The target was the BRCT domain of DNA ligase from Mesoplasma florum, and the binder was a 119-residue nanobody. All structures and effects on binding described here were computed, and none was measured in an experiment.

Target sequence: NTESTISEKSFVITGTLSESRDYFKDIIELNNGKVIGSVSKKTDYVLAGENAGSKLTKAEELNVKVINEEEFFAILKGE

Starting nanobody: QVQLQESGGGLVQSGGSLRLSCAASRNILLFKDIGWYRQAPGNQRELVASINYLGRTNYVDSVKGRFTISRDIAENTVYLQMNSLNPEDTAVYYCKGTDISARERKDYWGKGTQVTVSS

The site lay mostly on helices, which presented the target's Tyr23, Ile27, Leu30, Phe73 and Leu76 alongside the charged Asp26, Glu69, Glu70 and Lys77. Its Ser18 and Glu19 sat in a loop. The nanobody reached this surface with all three binding loops, CDR1, CDR2 and CDR3. Residues are numbered sequentially along each chain, without an antibody numbering scheme. Each variant was made from the running best, initially the starting nanobody, and compared with it.

## Variant 1: Leu54→Tyr

Leu54→Tyr, in CDR2, made predicted binding weaker. The leucine had rested against the target's Asp26. With the larger tyrosine, the complex could not be modelled with confidence, so no particular contact could be blamed. The starting design was kept.

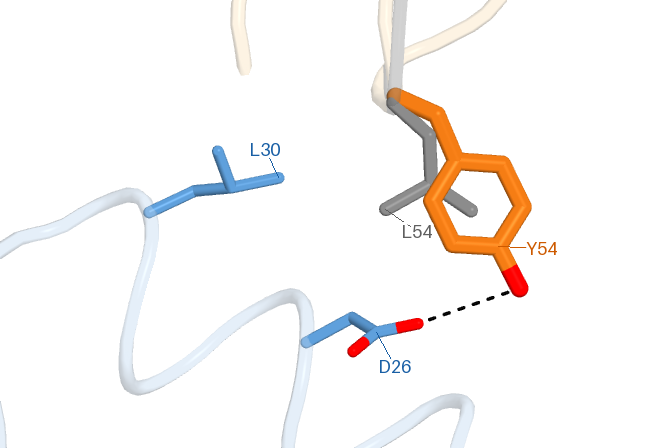
Leu54→Tyr near the target's Asp26 and Leu30, with the old side chain in gray, the new one in orange and target residues in blue. Throughout, dashed lines are the polar contacts of just the one model drawn; the text goes by what most predictions agree on, which may be fewer bonds.

## Variant 2: Tyr53→Phe and Ala102→Pro

Tyr53→Phe in CDR2 and Ala102→Pro in CDR3 together increased predicted affinity greatly. Tyr53 had lain against the target's Tyr23 and Leu30, and phenylalanine added Asp26 and Ile27. Ala102 had touched only the target's Glu19, whereas proline also reached Tyr23 and Phe73. Elsewhere, the binder's Leu30 gained contact with the target's Lys77, while its Lys32 lost a salt bridge to Glu19 and its contact with Tyr23.

Removing a hydroxyl may have suited this largely nonpolar patch, and proline may have stiffened the loop while adding packing surface. Their separate contributions were unknown. Both were carried forward in the new running best.

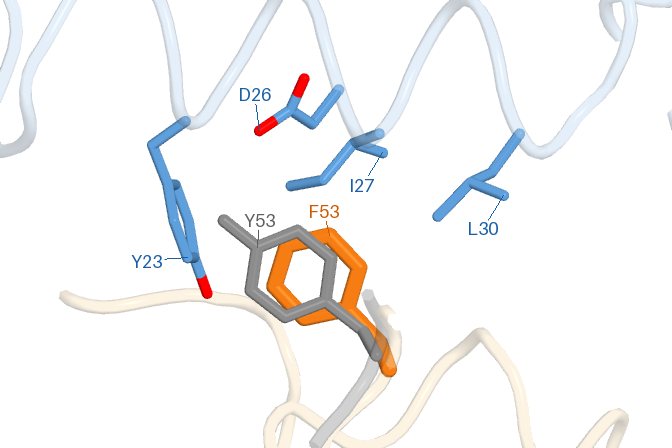
Tyr53→Phe among the target's Tyr23, Asp26, Ile27 and Leu30.

## Variant 3: Leu54→Tyr

Leu54→Tyr, now made alongside Phe53 and Pro102, had a negative predicted effect. The tyrosine kept leucine's contact with the target's Asp26 and added a hydrogen bond to it, so the contacts did not explain the decline. An extra hydrogen bond need not be a net gain, since both partners give up bonds to water. Leu54 stayed.

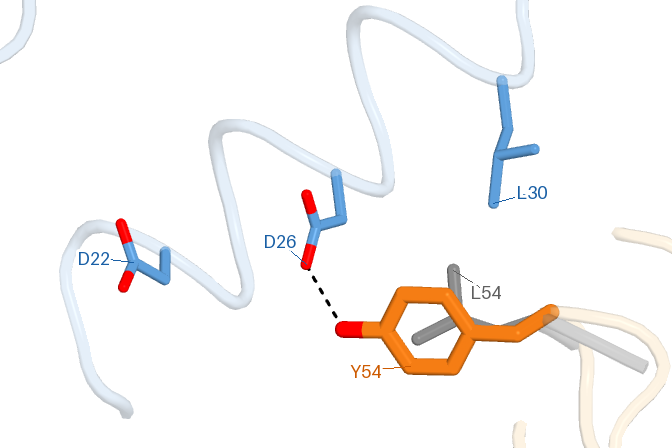
Leu54→Tyr beside the target's Asp22, Asp26 and Leu30.

## Variant 4: Asn27→His and Phe53→Lys

With Asn27→His in CDR1 and Phe53→Lys in CDR2, predicted binding was much weaker. Position 27 was peripheral, grazing the target's Asn31 before and Thr2 after. Lys53 still met the target's Ile27 and Leu30 but lost Tyr23 and Asp26. The nanobody also shifted, and its Leu30 left the target's Lys77. A charge on the nonpolar patch was the likelier cause, although the pairing left that unproven. Neither substitution was kept.

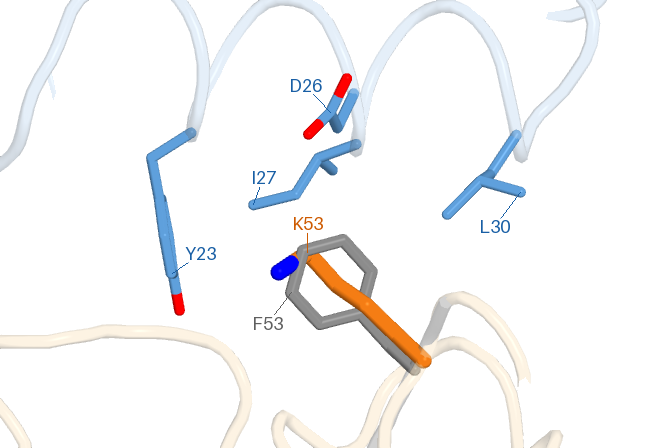
Phe53→Lys with the target's Tyr23, Asp26, Ile27 and Leu30.

## Variant 5: Arg103→Phe

Predicted affinity decreased with Arg103→Phe in CDR3. Arginine had touched the target's Ser18 and formed a salt bridge with Glu69. Phenylalanine lay against Glu69, Glu70 and Phe73 instead, and the binder's Pro102 lost contact with the target's Tyr23. An uncharged ring was probably a poorer partner for two glutamates than a flexible, positive side chain. Arg103 was retained.

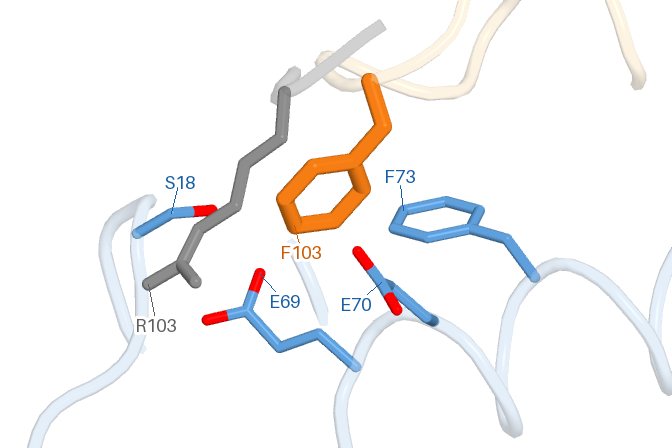
Arg103→Phe near the target's Ser18, Glu69, Glu70 and Phe73.

## Variant 6: Phe53→Pro

Phe53→Pro caused a large decrease in predicted affinity. Where phenylalanine had spanned the target's Tyr23, Asp26, Ile27 and Leu30, proline reached only Ile27. The losses extended to CDR3: the binder's Ile100 gave up its backbone hydrogen bond to the target's Tyr23, and Pro102 came away from Glu19 and Tyr23. This suggested that a sizeable side chain at 53 also helped seat the neighbouring loop, though proline's backbone constraints may have contributed. Phe53 stayed.

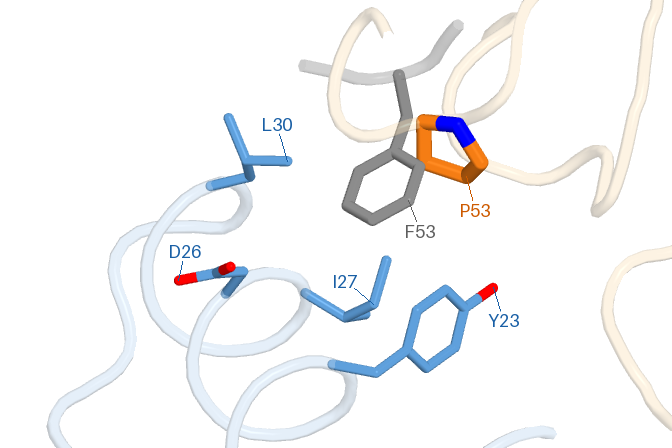
Phe53→Pro facing the target's Tyr23, Asp26, Ile27 and Leu30.

## Variant 7: Arg26→Gln and Ser101→Leu

The predicted effect of Arg26→Gln in CDR1 with Ser101→Leu in CDR3 was strongly negative. Arg26 had sat close to the target's Lys77, a like charge, and glutamine made no lasting contact. Leu101 kept serine's contact with the target's Phe73 and added Lys77, while the binder's Pro102 lost Tyr23. Relieving a repulsion and adding packing would ordinarily look helpful, so the contacts explained little. The pair was dropped.

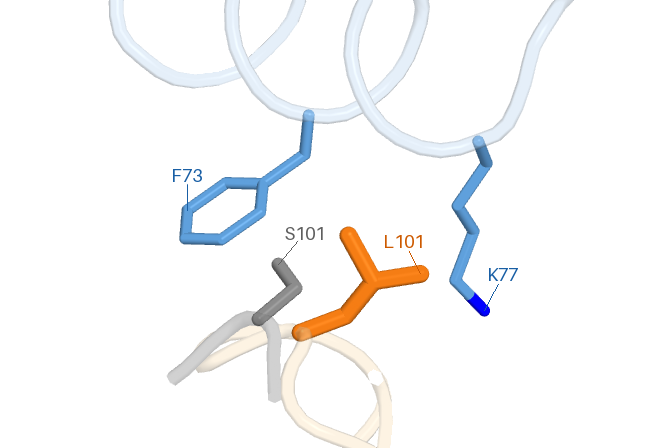
Ser101→Leu beside the target's Phe73 and Lys77.

## Variant 8: Ser101→Leu

Ser101→Leu alone left predicted binding much weaker. Serine had sat against the target's Phe73, but with leucine no reliable binding arrangement emerged. Leucine was therefore enough to account for the previous decline, and the effect of Gln26 remained unknown. A bulky, nonpolar side chain may have fitted poorly at this point in the loop. The running best was unchanged.

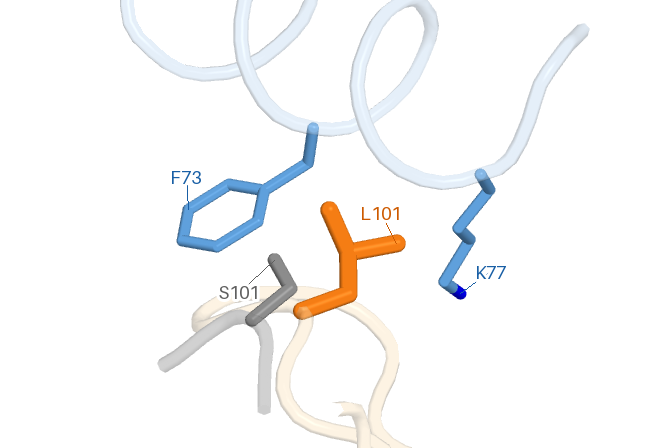
Ser101→Leu with the target's Phe73 and Lys77.

## Variant 9: Asp99→Ser

Predicted affinity fell steeply with Asp99→Ser in CDR3. Aspartate had formed a salt bridge with the target's Lys77, which the neutral serine only brushed. The binder's Arg26 also ceased to lie near that lysine, but any relief from repulsion did not make up the loss. The charge pair appeared to be an important anchor, and Asp99 was kept.

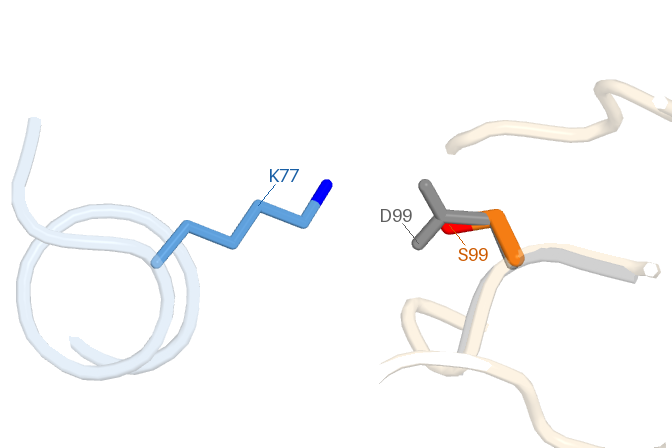
Asp99→Ser opposite the target's Lys77.

## Variant 10: Leu30→Asn

The binder's Leu30→Asn, in CDR1, left predicted binding about the same. Leucine had packed against the target's Leu76 and Lys77, and the polar asparagine made only glancing contact with them. That packing seemed to contribute little, as can happen at the rim of an interface. The leucine remained.

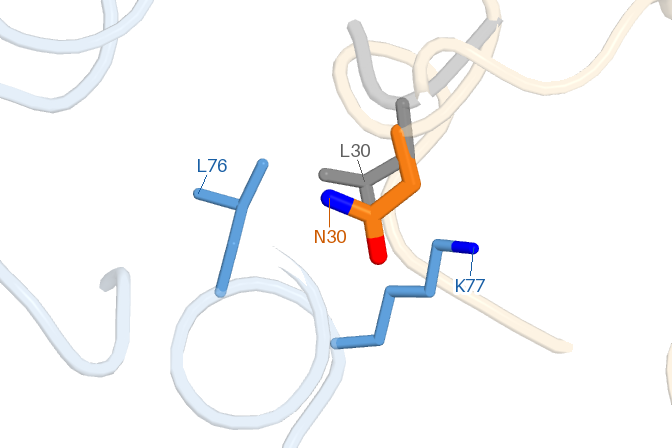
The binder's Leu30→Asn near the target's Leu76 and Lys77.

## Variant 11: Arg103→Tyr

Arg103→Tyr gave weaker predicted binding. Tyrosine lay against the target's Glu69 and Glu70, without arginine's salt bridge to Glu69 or its contact with Ser18. As with Phe103, the binder's Pro102 lost the target's Tyr23. Either ring may thus have both removed a useful charge and displaced the adjacent residue. The substitution was not kept.

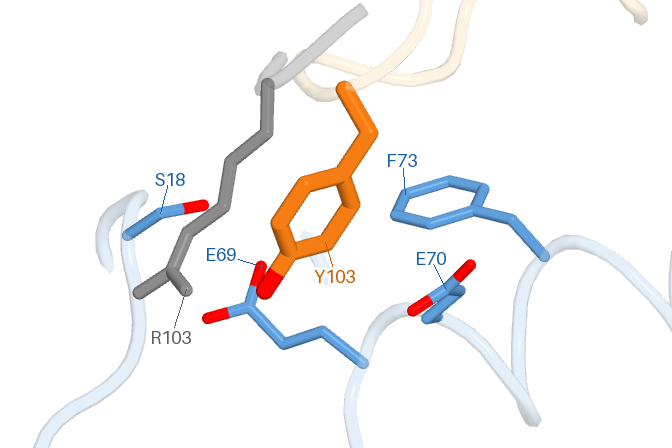
Arg103→Tyr near the target's Ser18, Glu69, Glu70 and Phe73.

## Variant 12: Phe53→Met and Ile100→Glu

Combining Phe53→Met with Ile100→Glu in CDR3 had a large negative predicted effect. Phe53 had covered the patch around the target's Tyr23, and Ile100 had packed against Ile27 and Phe73 while its backbone hydrogen-bonded to Tyr23. The model gave no trustworthy placement for the variant. Burying glutamate among nonpolar residues would be costly, but this variant alone could not separate the two changes. Both were dropped.

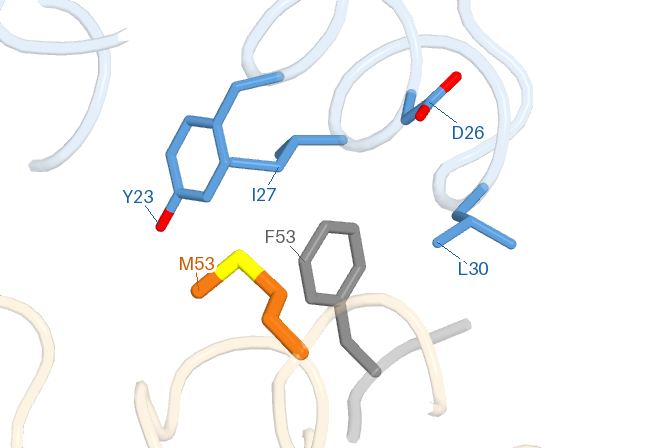
Phe53→Met with the target's Tyr23, Asp26, Ile27 and Leu30.

## Variant 13: Asp99→Ser and Ser101→Leu

Asp99→Ser together with Ser101→Leu sharply decreased predicted affinity. The original residues had provided the salt bridge to the target's Lys77 and a contact with Phe73, and the new complex was too uncertain to interpret. Each substitution had been unfavorable alone, and there was no sign that one compensated for the other. The running best stood.

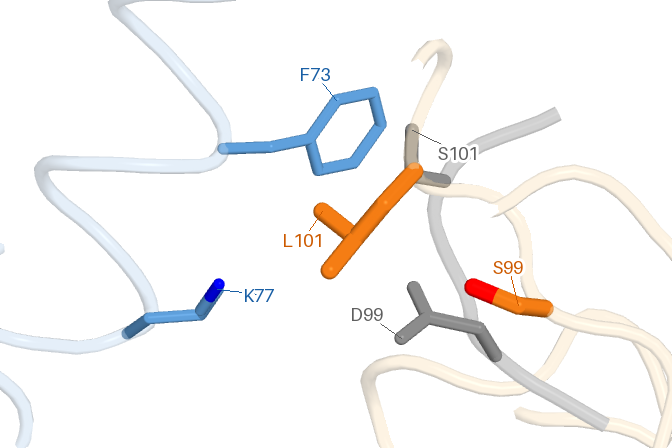
Ser101→Leu and Asp99→Ser near the target's Phe73 and Lys77.

## Variant 14: Phe53→Met

On its own, Phe53→Met had an essentially neutral predicted effect. Methionine kept the contacts with the target's Tyr23, Ile27 and Leu30, losing only Asp26. The position therefore seemed to need nonpolar bulk more than an aromatic ring. The result also pointed to Glu100 as the main cause of the decline in variant 12. Phe53 was retained.

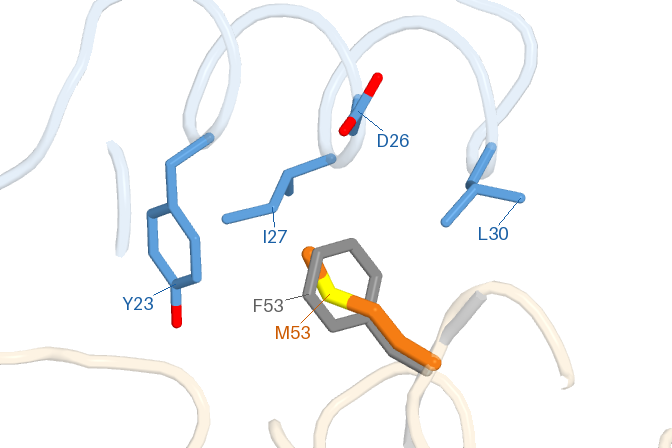
Phe53→Met against the target's Tyr23, Asp26, Ile27 and Leu30.

## Variant 15: Glu104→Leu

Glu104→Leu, in CDR3, made predicted binding stronger. Glutamate had formed a salt bridge with the target's Lys77, which leucine scarcely touched, while the binder's Lys32 regained its salt bridge to the target's Glu19. With Asp99 already paired to Lys77, a second acid may have added little, although the contacts did not settle why removing it helped. This variant became the running best.

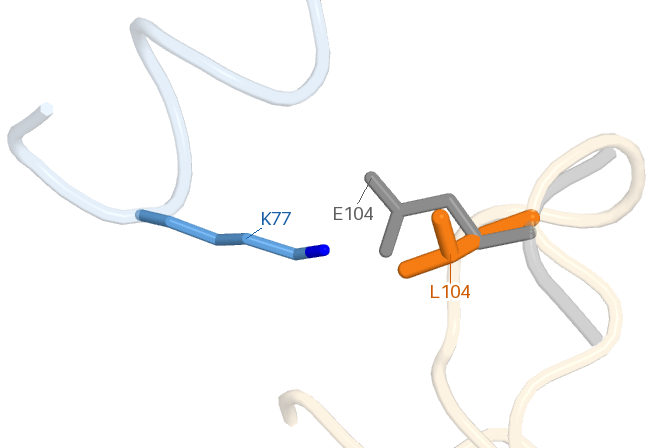
Glu104→Leu near the target's Lys77.

## Variant 16: Ser101→Asp

Predicted affinity increased with Ser101→Asp. Aspartate kept serine's contact with the target's Phe73 but lay near the like-charged Glu69. The binder's Arg103 gained contact with the target's Glu70 while losing Ser18 and its salt bridge to Glu69, and its Leu54 lost a contact with the target's Leu30.

These changes did not explain the gain. Taken with the leucine results, it suggested that a short, polar side chain suited position 101, perhaps by supporting the loop's shape. It also showed that Arg103's salt bridge to Glu69 was not indispensable in the model. Asp101 was carried forward.

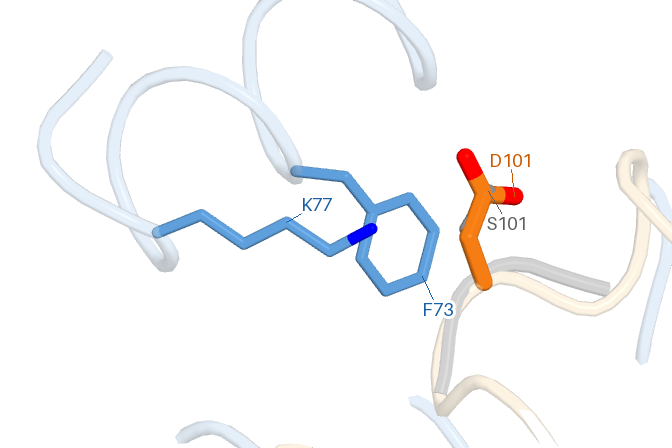
Ser101→Asp beside the target's Phe73 and Lys77.

## Variant 17: Ile100→Phe

With Ile100→Phe, predicted binding became far weaker. Phenylalanine preserved the backbone hydrogen bond to the target's Tyr23 and the packing against Ile27 and Phe73, and extended to Leu76 and Lys77. The binder's Leu30 lost those same two partners. Since Leu30's packing had seemed dispensable in variant 10, the likelier problem was a ring too large for the space that isoleucine filled. Ile100 stayed.

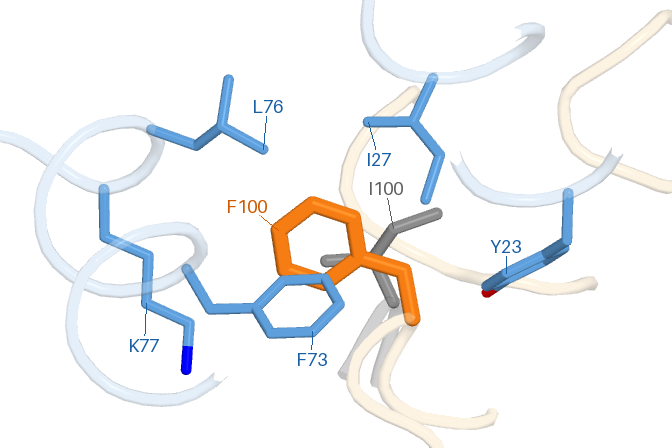
Ile100→Phe among the target's Tyr23, Ile27, Phe73, Leu76 and Lys77.

## Variant 18: Asp99→Tyr

The predicted effect of Asp99→Tyr was strongly negative. Tyrosine packed against the target's Lys77 but could not replace aspartate's salt bridge. The binder's Arg103 regained the target's Ser18, and its Arg26 moved away from Lys77. With both a small and a large neutral residue faring badly, the negative charge was probably what mattered at 99. Aspartate was kept.

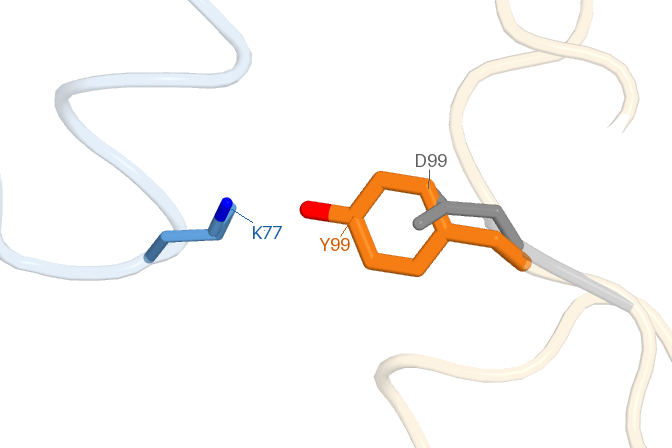
Asp99→Tyr opposite the target's Lys77.

## The resulting design and the target's preferences

The best design overall was variant 16, carrying Tyr53→Phe, Ser101→Asp, Ala102→Pro and Glu104→Leu. Its predicted binding was much stronger than that of the starting nanobody, and its interface was modelled with confidence.

Final nanobody: QVQLQESGGGLVQSGGSLRLSCAASRNILLFKDIGWYRQAPGNQRELVASINFLGRTNYVDSVKGRFTISRDIAENTVYLQMNSLNPEDTAVYYCKGTDIDPRLRKDYWGKGTQVTVSS

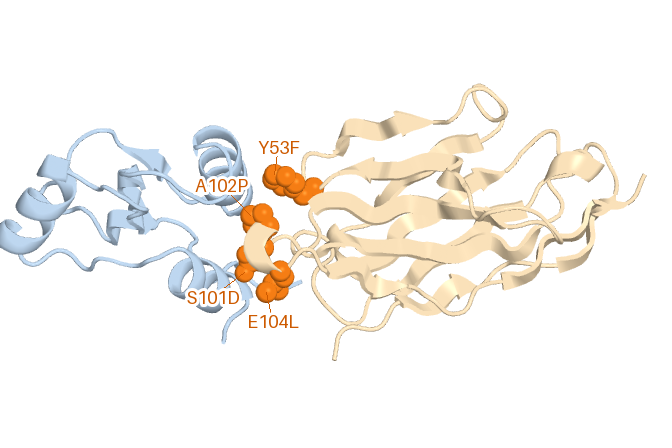
The whole final complex, with the target in pale blue, the binder in pale orange and the side chains that differ from the start as orange spheres.

The predictions favored a well-fitted nonpolar core over the target's Tyr23, Ile27, Leu30 and Phe73. Binder position 53 needed a sizeable hydrophobic side chain, phenylalanine or methionine. Position 100 was best served by isoleucine, with its backbone hydrogen-bonded to the target's Tyr23. Pro102 added packing beside it, though it was only tested together with Phe53.

Around that core, the predictions favored Asp99 paired with the target's Lys77, arginine at 103 facing Glu69 and Glu70, and a short polar residue at 101, preferably aspartate. Leucine was preferred to glutamate at 104 and to tyrosine at 54, while the binder's position 30 tolerated a polar replacement.

The choices to avoid, on these predictions, were proline and probably lysine at 53, neutral residues at 99, phenylalanine and probably glutamate at 100, leucine at 101, and aromatic rings at 103. Extra contacts were an unreliable guide, and a suitable size and charge at each position appeared to matter more.